# Editing a minibinder against the phosphohistidine phosphatase SixA

A protein surface that mixes oily side chains, charged groups and exposed backbone poses a chemical problem: a binder must displace water from the first while finding partners for the rest. The site considered here, on the phosphohistidine phosphatase SixA from Zetaproteobacteria, is such a surface, and the binder is a 92-residue miniprotein.

Target sequence: MRVYLVQHGLAKEKDQDAARPLSAQGREDVTRIAGFLGLFEKPRPARILHSGKLRAQQTAEMFSEAWGNIPVTQAAGLSPDDDLSIWADRLNAMDEDLLLIGHLPHLQRLAGLMLCADPGREVVRFRNGGVVCLERCDNGWSILWQLNPTLFYGEDK

Starting binder: GREDRLKLKLEVTFDYKKHPEQGFRLARAAALYSEQQHPELKDVIDKFLKKLDKEGELKGKLTAEDDDYEVEAYLEDEGYGIVTFVVKVYRK

Computed backbone of the complex, before any changes:
């Protein structure tokens, strides 16, 4: 079983737009990484779930469209400071592949908990629009791969 | 410095004990995709991929170059059995 953990694309700042939609850079990042994964990994999560924040919803819709209109729904427990146990328990019990659009610090702490039994461990460093694939085998979780949008540009100095 | 000449950086992070080939597979795919985005890098990336396929195992730094560019690739240890496969392309 696989889960794709995604920090929403880069969003506008609250003082620029109170709803904090995706920025132009955030949309380009998500377009590139979803396009690449659609060609070379061909992910088929059964659903794409997001926190309900506009930036997460927009990110979810872009992945959905890129991968053939995968169902998108809002789910509890994906907000920046939500209790880790909600998704820790759901991931351990899931019977279908999922893509989750979430936020920091929640996603980083969730990944640390699932991979290392330590929510404070930063072995996975999320970036806006980046994708972390975790795989559940037997009773353990491991990182299958992580890719970030910077993969598709020159590195900034 | 050399980092001012960095043209491309590919990073793939994975669990090397449970998924030892995953990083190389995705780095290969990303490098091939990057040729489409950066046609000037095609020759040096093709040389790198040929070396990567021949080596079978990365025991240190793998390098390739053409007249204009150089590639270096290596594994970084992140702890807990997790590594990052890094590929960097520099302008000469």
């Amino acid at each position: 079983m696989r889960v794709y953990l995604v920090q929403h694309g880069l969003a506008k700042e609250k003082d620029q737009d109170a709803a904090r939609p995706l920025s132009a850079q955030g949309r380009e990042d998500v377009t590139r990484i979803a396009g690449f994964l659609g060609l070379f990994e061909k992910p088929r999560p059964a659903r794409i779930l997001h926190s309900g924040k506009l930036r997460a919803q927009q990110t979810a819709e872009m992945f959905s469209e890129a991968w053939g209109n995968i169902p998108v729904t809002q789910a509890a427990g994906l907000s920046p400071d939500d209790d880790l146990s909600i998704w820790a328990d759901r991931l351990n019990a899931m019977d279908e592949d999922l893509l989750l659009i979430g936020h920091l610090p929640h996603l980083q702490r969730l990944a640390g908990l699932m991979l290392c039994a330590d929510p404070g461990r930063e072995v996975v460093r999320f970036r806006n629009g980046g994708v972390v694939c975790l795989e559940r085998c037997d009773n353990g979780w491991s990182i299958l791969w992580q890719l970030n949008p910077t993969l598709f540009y020159g590195e900034d100095k | 410095g050399r980092e001012d000449r960095l043209k491309l950086k590919l990073e793939v992070t994975f669990d090397y004990k449970k998924h030892p080939e995953q990083g190389f597979r995705l780095a290969r795919a990303a490098a091939l995709y990057s040729e489409q985005q950066h046609p000037e890098l095609k020759d040096v990336i093709d040389k790198f991929l040929k070396k990567l396929d021949k080596e079978g195992e990365l025991k240190g730094k793998l390098t390739a170059e053409d007249d204009d560019y150089e590639v270096e690739a290596y594994l970084e240890d992140e702890g807990y059995g997790i590594v990052t496969f890094v590929v960097k392309v520099y302008r000469k």

No binding measurements enter this account; every structure and every effect is a prediction.

The binder initially lays its first strand along target residues I143 to L147 and its first helix against target F36, F40 and W145. Edits always refer to the binder. Each mutant is made from, and compared with, the working design, meaning the best one up to that point.

## F14M/R25G

Strand residue F14 grazes target I143, L144 and W145, and helix residue R25 forms a salt bridge with target E41. The predicted consequence of F14M/R25G is greatly weakened binding. M14 only skims the target, G25 makes no lasting contact, and binder V12 leaves target L147. Glycine probably costs both the charge pair and some helix stability, though methionine may share the blame. The starting design stays.

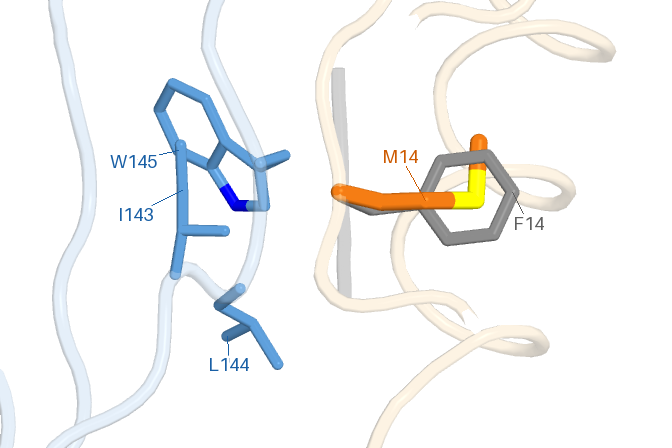
F14M beside target I143, L144 and W145, with the old side chain gray, the new one orange and target residues blue. Each close-up shows one of several predicted models, with close polar atoms joined by dashes; the text counts only contacts that most of the models share.

## H19N/Y33M

Loop residue H19 hydrogen-bonds to target S142 and touches L144, while helix residue Y33 rests against target F36, F40 and F152. H19N/Y33M merits attention because it is predicted to impair binding. N19 loses the hydrogen bond and M33 loses target F40. A flexible methionine may cover this aromatic surface less well than a ring does. Neither edit is kept.

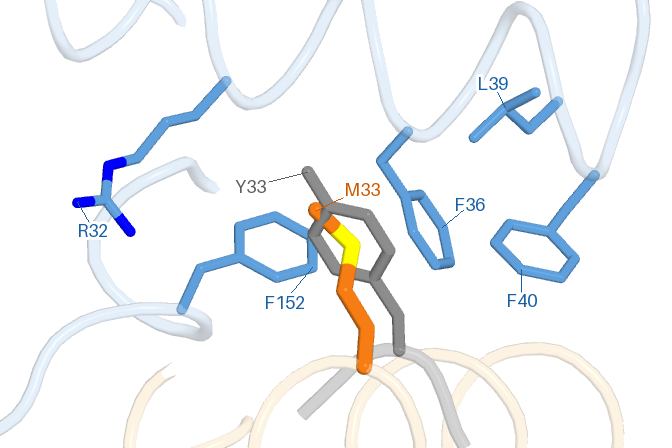
Y33M with target R32, F36, L39, F40 and F152.

## L10I/Q22F/V87F

Strand residue L10 touches target L151, helix residue Q22 lies against target L144 and W145, and V87, on the fourth strand, has no stable contact. Next to the working design, L10I/Q22F/V87F is predicted to bind better. I10 now meets target F36, F22 adds target F40, and F87 stays out of contact. Binder V12 and F14 gain target F36 and W145, respectively, and binder D15 moves its backbone hydrogen bond from target I143 to L144. Fuller nonpolar burial is the likely benefit, although no single edit can be credited. This mutant becomes the working design.

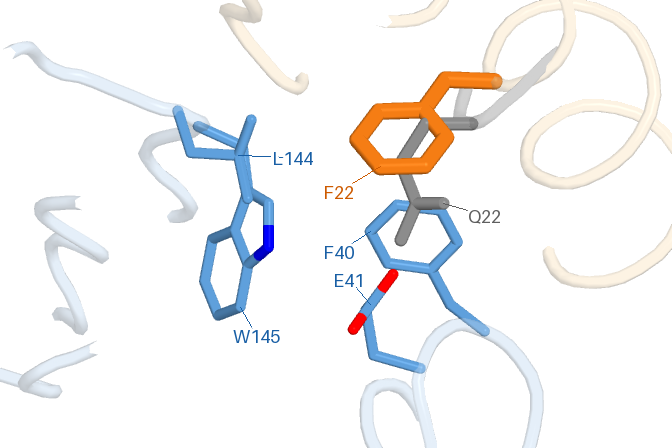
Q22F with target F40, E41, L144 and W145, the old binder laid onto the new pose.

## T13H/A29L

T13 shares a backbone hydrogen bond with target Q146, and helix residue A29 nestles against target F36, L39 and F40. According to the prediction, T13H/A29L makes the binder much worse at holding the target. Both positions keep their partners, but binder I10 and V12 lose target F36, and binder F22 loses target L144. Leucine may act as a wedge where alanine allows a close approach. The edits are dropped.

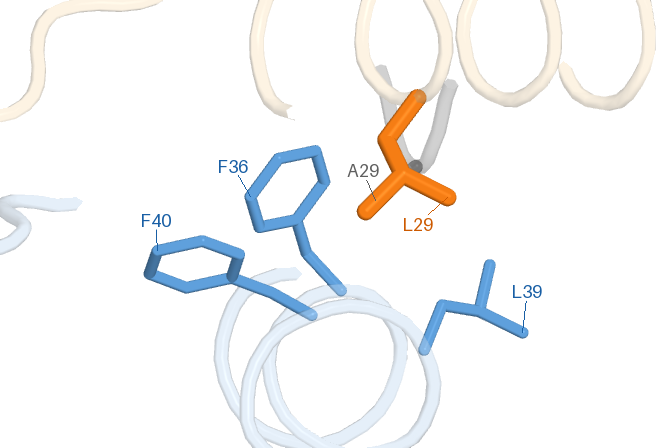
A29L facing target F36, L39 and F40.

## A29N/A30L

A29 sits against target F36, L39 and F40, and its neighbor A30 just reaches F36. The computed consequence of A29N/A30L is severely weakened binding. The complex can no longer be modelled reliably, so no new contacts can be assigned. A polar amide and a bulky leucine plausibly fit poorly on this tight, nonpolar face. The working design stands.

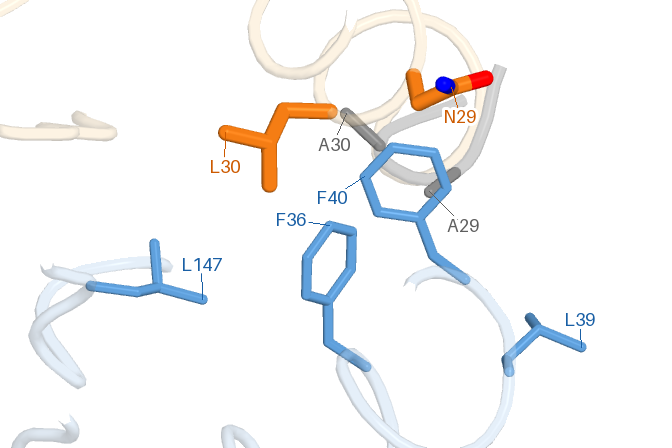
A29N/A30L with target F36, L39, F40 and L147.

## I10L/E11Y/Y33P

I10 contacts target F36, E11 brushes target L147, and Y33 spreads over target R32, G35, F36, L39 and F152. I10L/E11Y/Y33P is worth examining because it sharply impairs predicted binding. L10 keeps target F36 and adds L151, and Y11 remains peripheral, but P33 retains only target L39. Proline is the likeliest cause, since it removes a broad ring and tends to break a helix. None of the edits is retained.

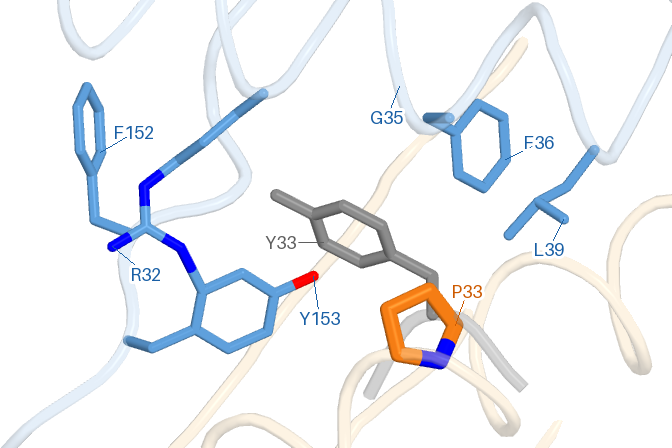
Y33P with target R32, G35, F36, L39, F152 and Y153.

## L26E/A29G

Helix residues L26 and A29 both lie against target F36 and F40, and A29 also meets target L39. Compared with the working design, L26E/A29G is expected to bind far worse. No trustworthy arrangement of the complex emerges. Glutamate would bury a charge against aromatic rings, while glycine would remove a snug methyl group and loosen the helix. The mutant is set aside.

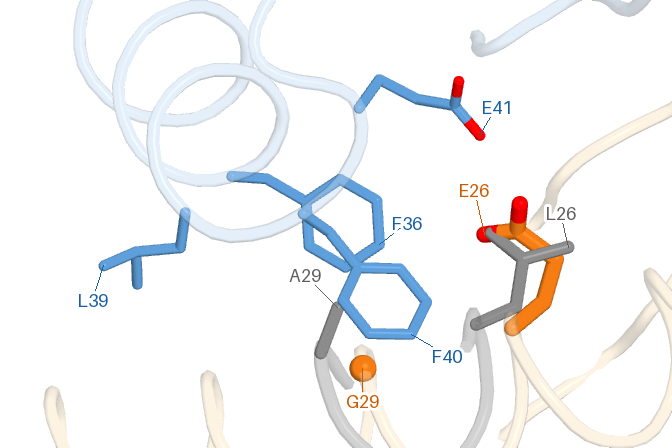
L26E/A29G with target F36, L39, F40 and E41.

## L6A/L8R/K9R

Loop residue L6 leans on target Y153, while strand residues L8 and K9 graze target F152 and Y153, respectively. By the prediction, L6A/L8R/K9R leaves the binder about as good at holding the target. A6 loses its contact, and both arginines only skim the target stretch from T150 to Y153. This edge appears tolerant, although opposing effects could cancel. The working design is unchanged.

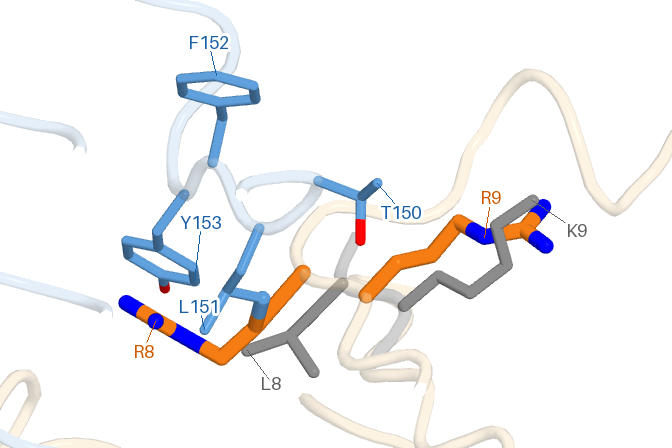
L8R/K9R near target T150, L151, F152 and Y153.

## K9R/H38K

K9 lightly touches target Y153, and loop residue H38 has no persistent partner. The modelled consequence of K9R/H38K is strengthened binding. R9 forms a backbone hydrogen bond with target L151, and K38 and binder Q37 both reach target F152. The end of the site seems better secured. K9R made no such bond alongside L6A/L8R, so its effect likely depends on context. Both edits are carried forward.

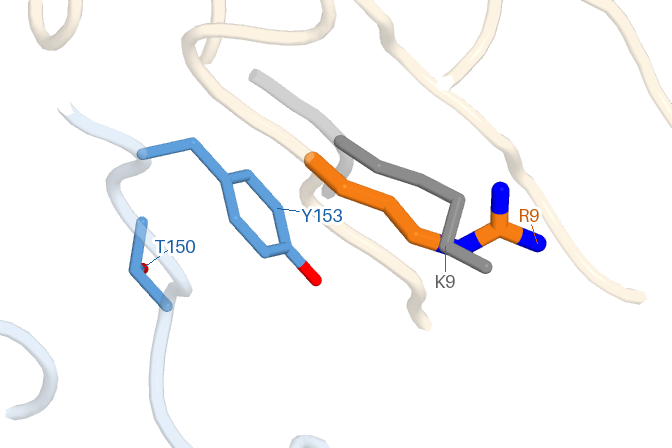
K9R near target T150 and Y153.

## F22E/L32Y

F22 lies among target F40, L144 and W145, and helix residue L32 brushes target L39. F22E/L32Y deserves a look because it is computed to impair binding. E22 keeps only target L144 and sits near the like charge of target E41, while Y32 makes no stable contact. The binder shifts, and its I10 and V12 leave target F36. Repulsion and lost aromatic contact are plausible causes. The edits are discarded.

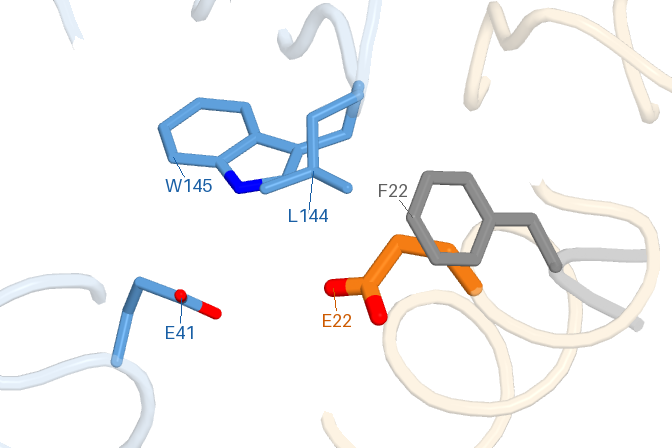
F22E with target E41, L144 and W145, the old binder laid onto the new pose.

## A29M/A30I

A29 fits against target F36, L39 and F40, with A30 at the fringe of F36. Beside the working design, A29M/A30I is predicted to bind much worse. I30 engages target F36, but M29 keeps only L39. As with T13H/A29L, binder I10 and V12 lose target F36 and binder F22 loses target L144, suggesting that even nonpolar bulk here pries the surfaces apart. Both alanines stay.

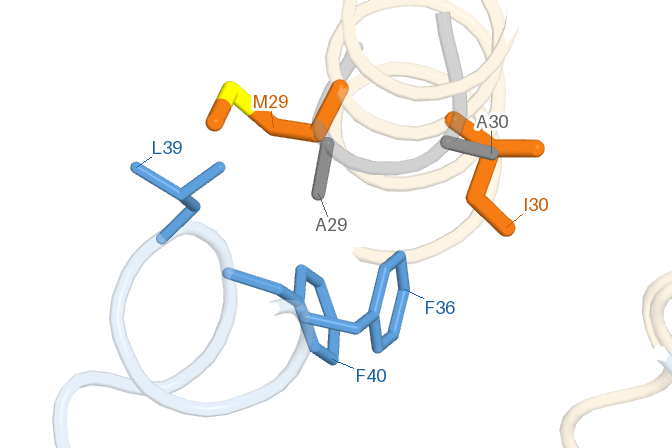
A29M/A30I facing target F36, L39 and F40.

## I10A/L32F

I10 touches target F36 and T150, and L32 grazes target L39. According to the calculation, I10A/L32F makes the binder worse at holding the target. A10 merely skims target L151, F32 adds nothing, and binder L6, L8 and Q37 lose their contacts with target Y153 or F152. Alanine is probably too short to fill the space beside target F36. The working design is retained.

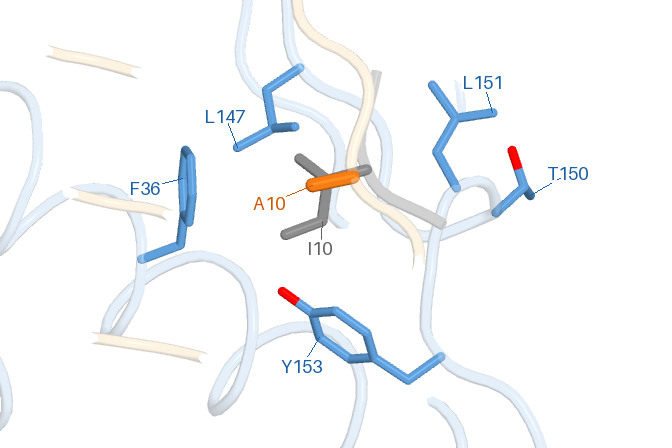
I10A with target F36, L147, T150, L151 and Y153.

## D15Y/R25L

D15 makes a backbone hydrogen bond with target L144. R25 lies along target F40, hydrogen-bonds to its backbone and pairs with target E41. The expected consequence of D15Y/R25L is weakened binding. Y15 preserves the backbone bond, whereas L25 keeps only the nonpolar contact with target F40. The loss of arginine's polar interactions is the simplest explanation. Neither edit advances.

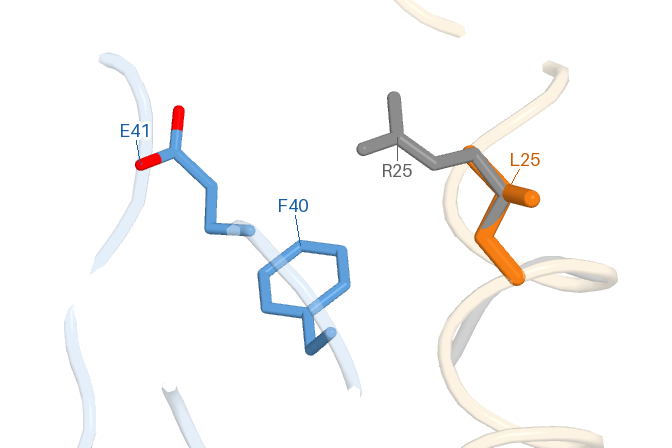
R25L beside target F40 and E41.

## K7L/Y33F

Strand residue K7 shares a backbone hydrogen bond with target Y153, and Y33 covers target R32, G35, F36 and L39. K7L/Y33F is of interest because it improves predicted binding. F33 keeps the same partners, L7 only grazes target Y153 and G154, and binder K18 regains a hydrogen bond to target S142. The contacts do not clearly explain the gain, though a ring without a hydroxyl may be easier to bury. This is the new working design.

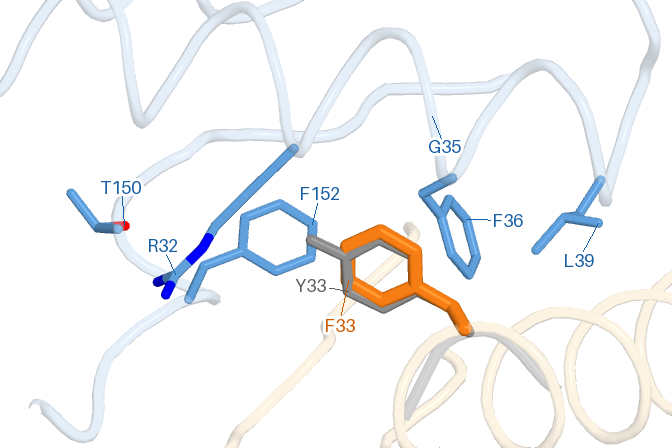
Y33F with target R32, G35, F36, L39, T150 and F152.

## L6F/K18T/R25Y

L6 rests on target Y153, loop residue K18 pairs with target E135 and hydrogen-bonds to S142, and R25 engages target F40 and E41. Relative to the working design, L6F/K18T/R25Y is modelled to bind worse. F6 and Y25 still touch target Y153 and F40, respectively, but T18 loses contact and Y25 makes no polar link. Removing these salt bridges probably accounts for the decline. The edits are not adopted.

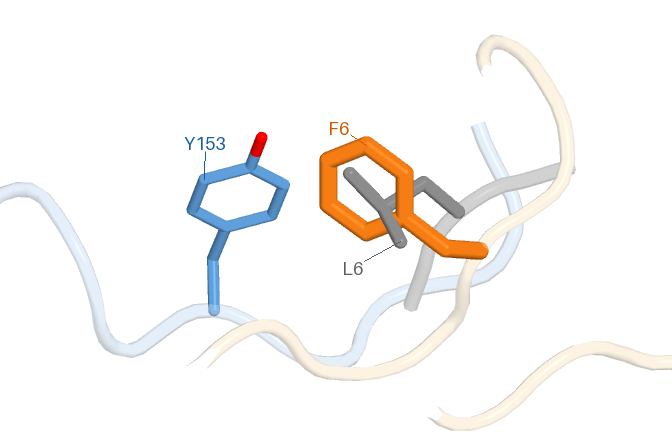
L6F against target Y153.

## T13L/Y90F

T13 bonds through its backbone to target Q146, and Y90, on the fourth strand, has no lasting target contact. As predicted, the hold of T13L/Y90F on the target is essentially no better or worse. L13 keeps the hydrogen bond, which needs no particular side chain, and F90 remains uninvolved. The working design stays as it is.

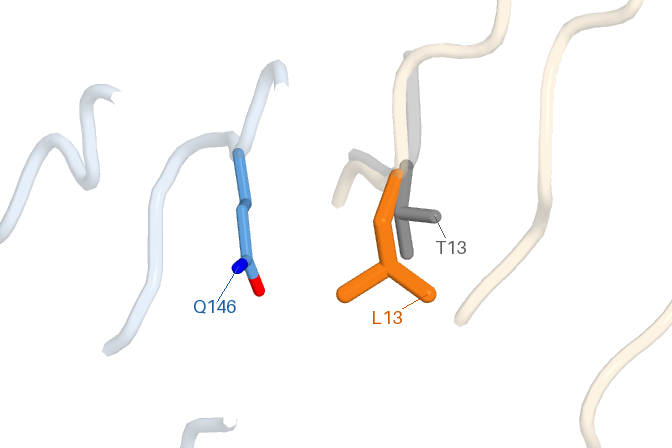
T13L beside target Q146.

## E11D/F22Y/A30R

E11 skims target Q146, L147 and N148, F22 lies against target F40 and L144, and A30 just touches target F36. The predicted consequence of E11D/F22Y/A30R is greatly weakened binding. D11 stays marginal, Y22 hydrogen-bonds to target E41, and R30 reaches target E155 and the L151 backbone. However, the binder moves: its R9 loses the bond to target L151, and its I10 and V12 leave target F36. The new polar links apparently fail to repay this displacement, which the long arginine may drive. The mutant is rejected.

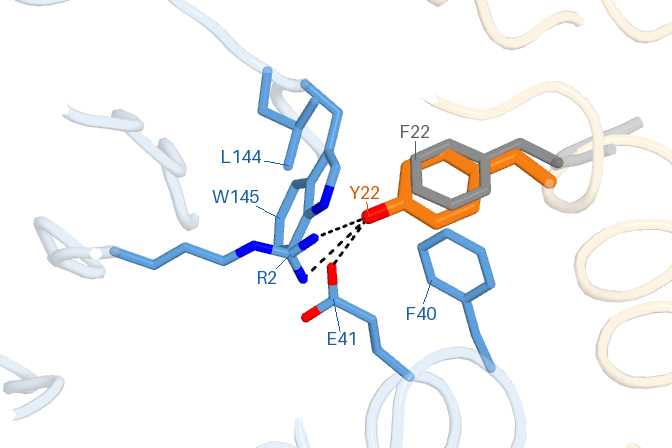
F22Y with target R2, F40, E41, L144 and W145.

## The resulting design and the needs of the site

The best design overall carries K7L/K9R/L10I/Q22F/Y33F/H38K/V87F. Its interface is modelled with confidence, and it is predicted to bind far better than the starting design.

Final binder: GREDRLLLRIEVTFDYKKHPEFGFRLARAAALFSEQQKPELKDVIDKFLKKLDKEGELKGKLTAEDDDYEVEAYLEDEGYGIVTFVFKVYRK

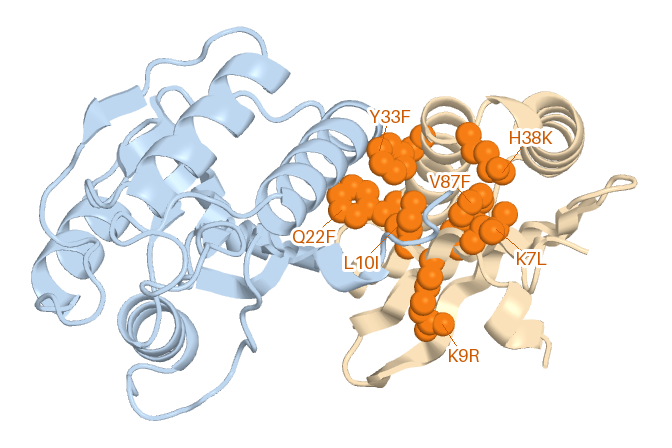
The whole final complex, with the target pale blue, the binder pale orange and side chains that differ from the start as orange spheres.

Because every mutant combines edits, preferences at single positions are inferences. The predictions favor a close-fitting nonpolar core over target F36, L39, F40 and L144. The binder supplies it through branched I10 and V12, leucine at 26, and phenylalanine at 22 and 33. Alanine is favored at binder positions 29 and 30, where every mutant with a replacement is predicted to bind far worse.

Along the binder's first strand, the models favor backbone hydrogen bonds from positions 9, 13 and 15 to target L151, Q146 and L144, with some side-chain freedom at 13. At the rim they favor long, positive side chains: binder R25 for target E41 and, less certainly, binder K18 and K38 for target E135 and D156.

The predictions argue against bulk at binder positions 29 and 30, a very short side chain at 10, acids at 22 or 26, glycine or proline on the binding face of the helix, and new polar contacts gained at the cost of the fit around target F36.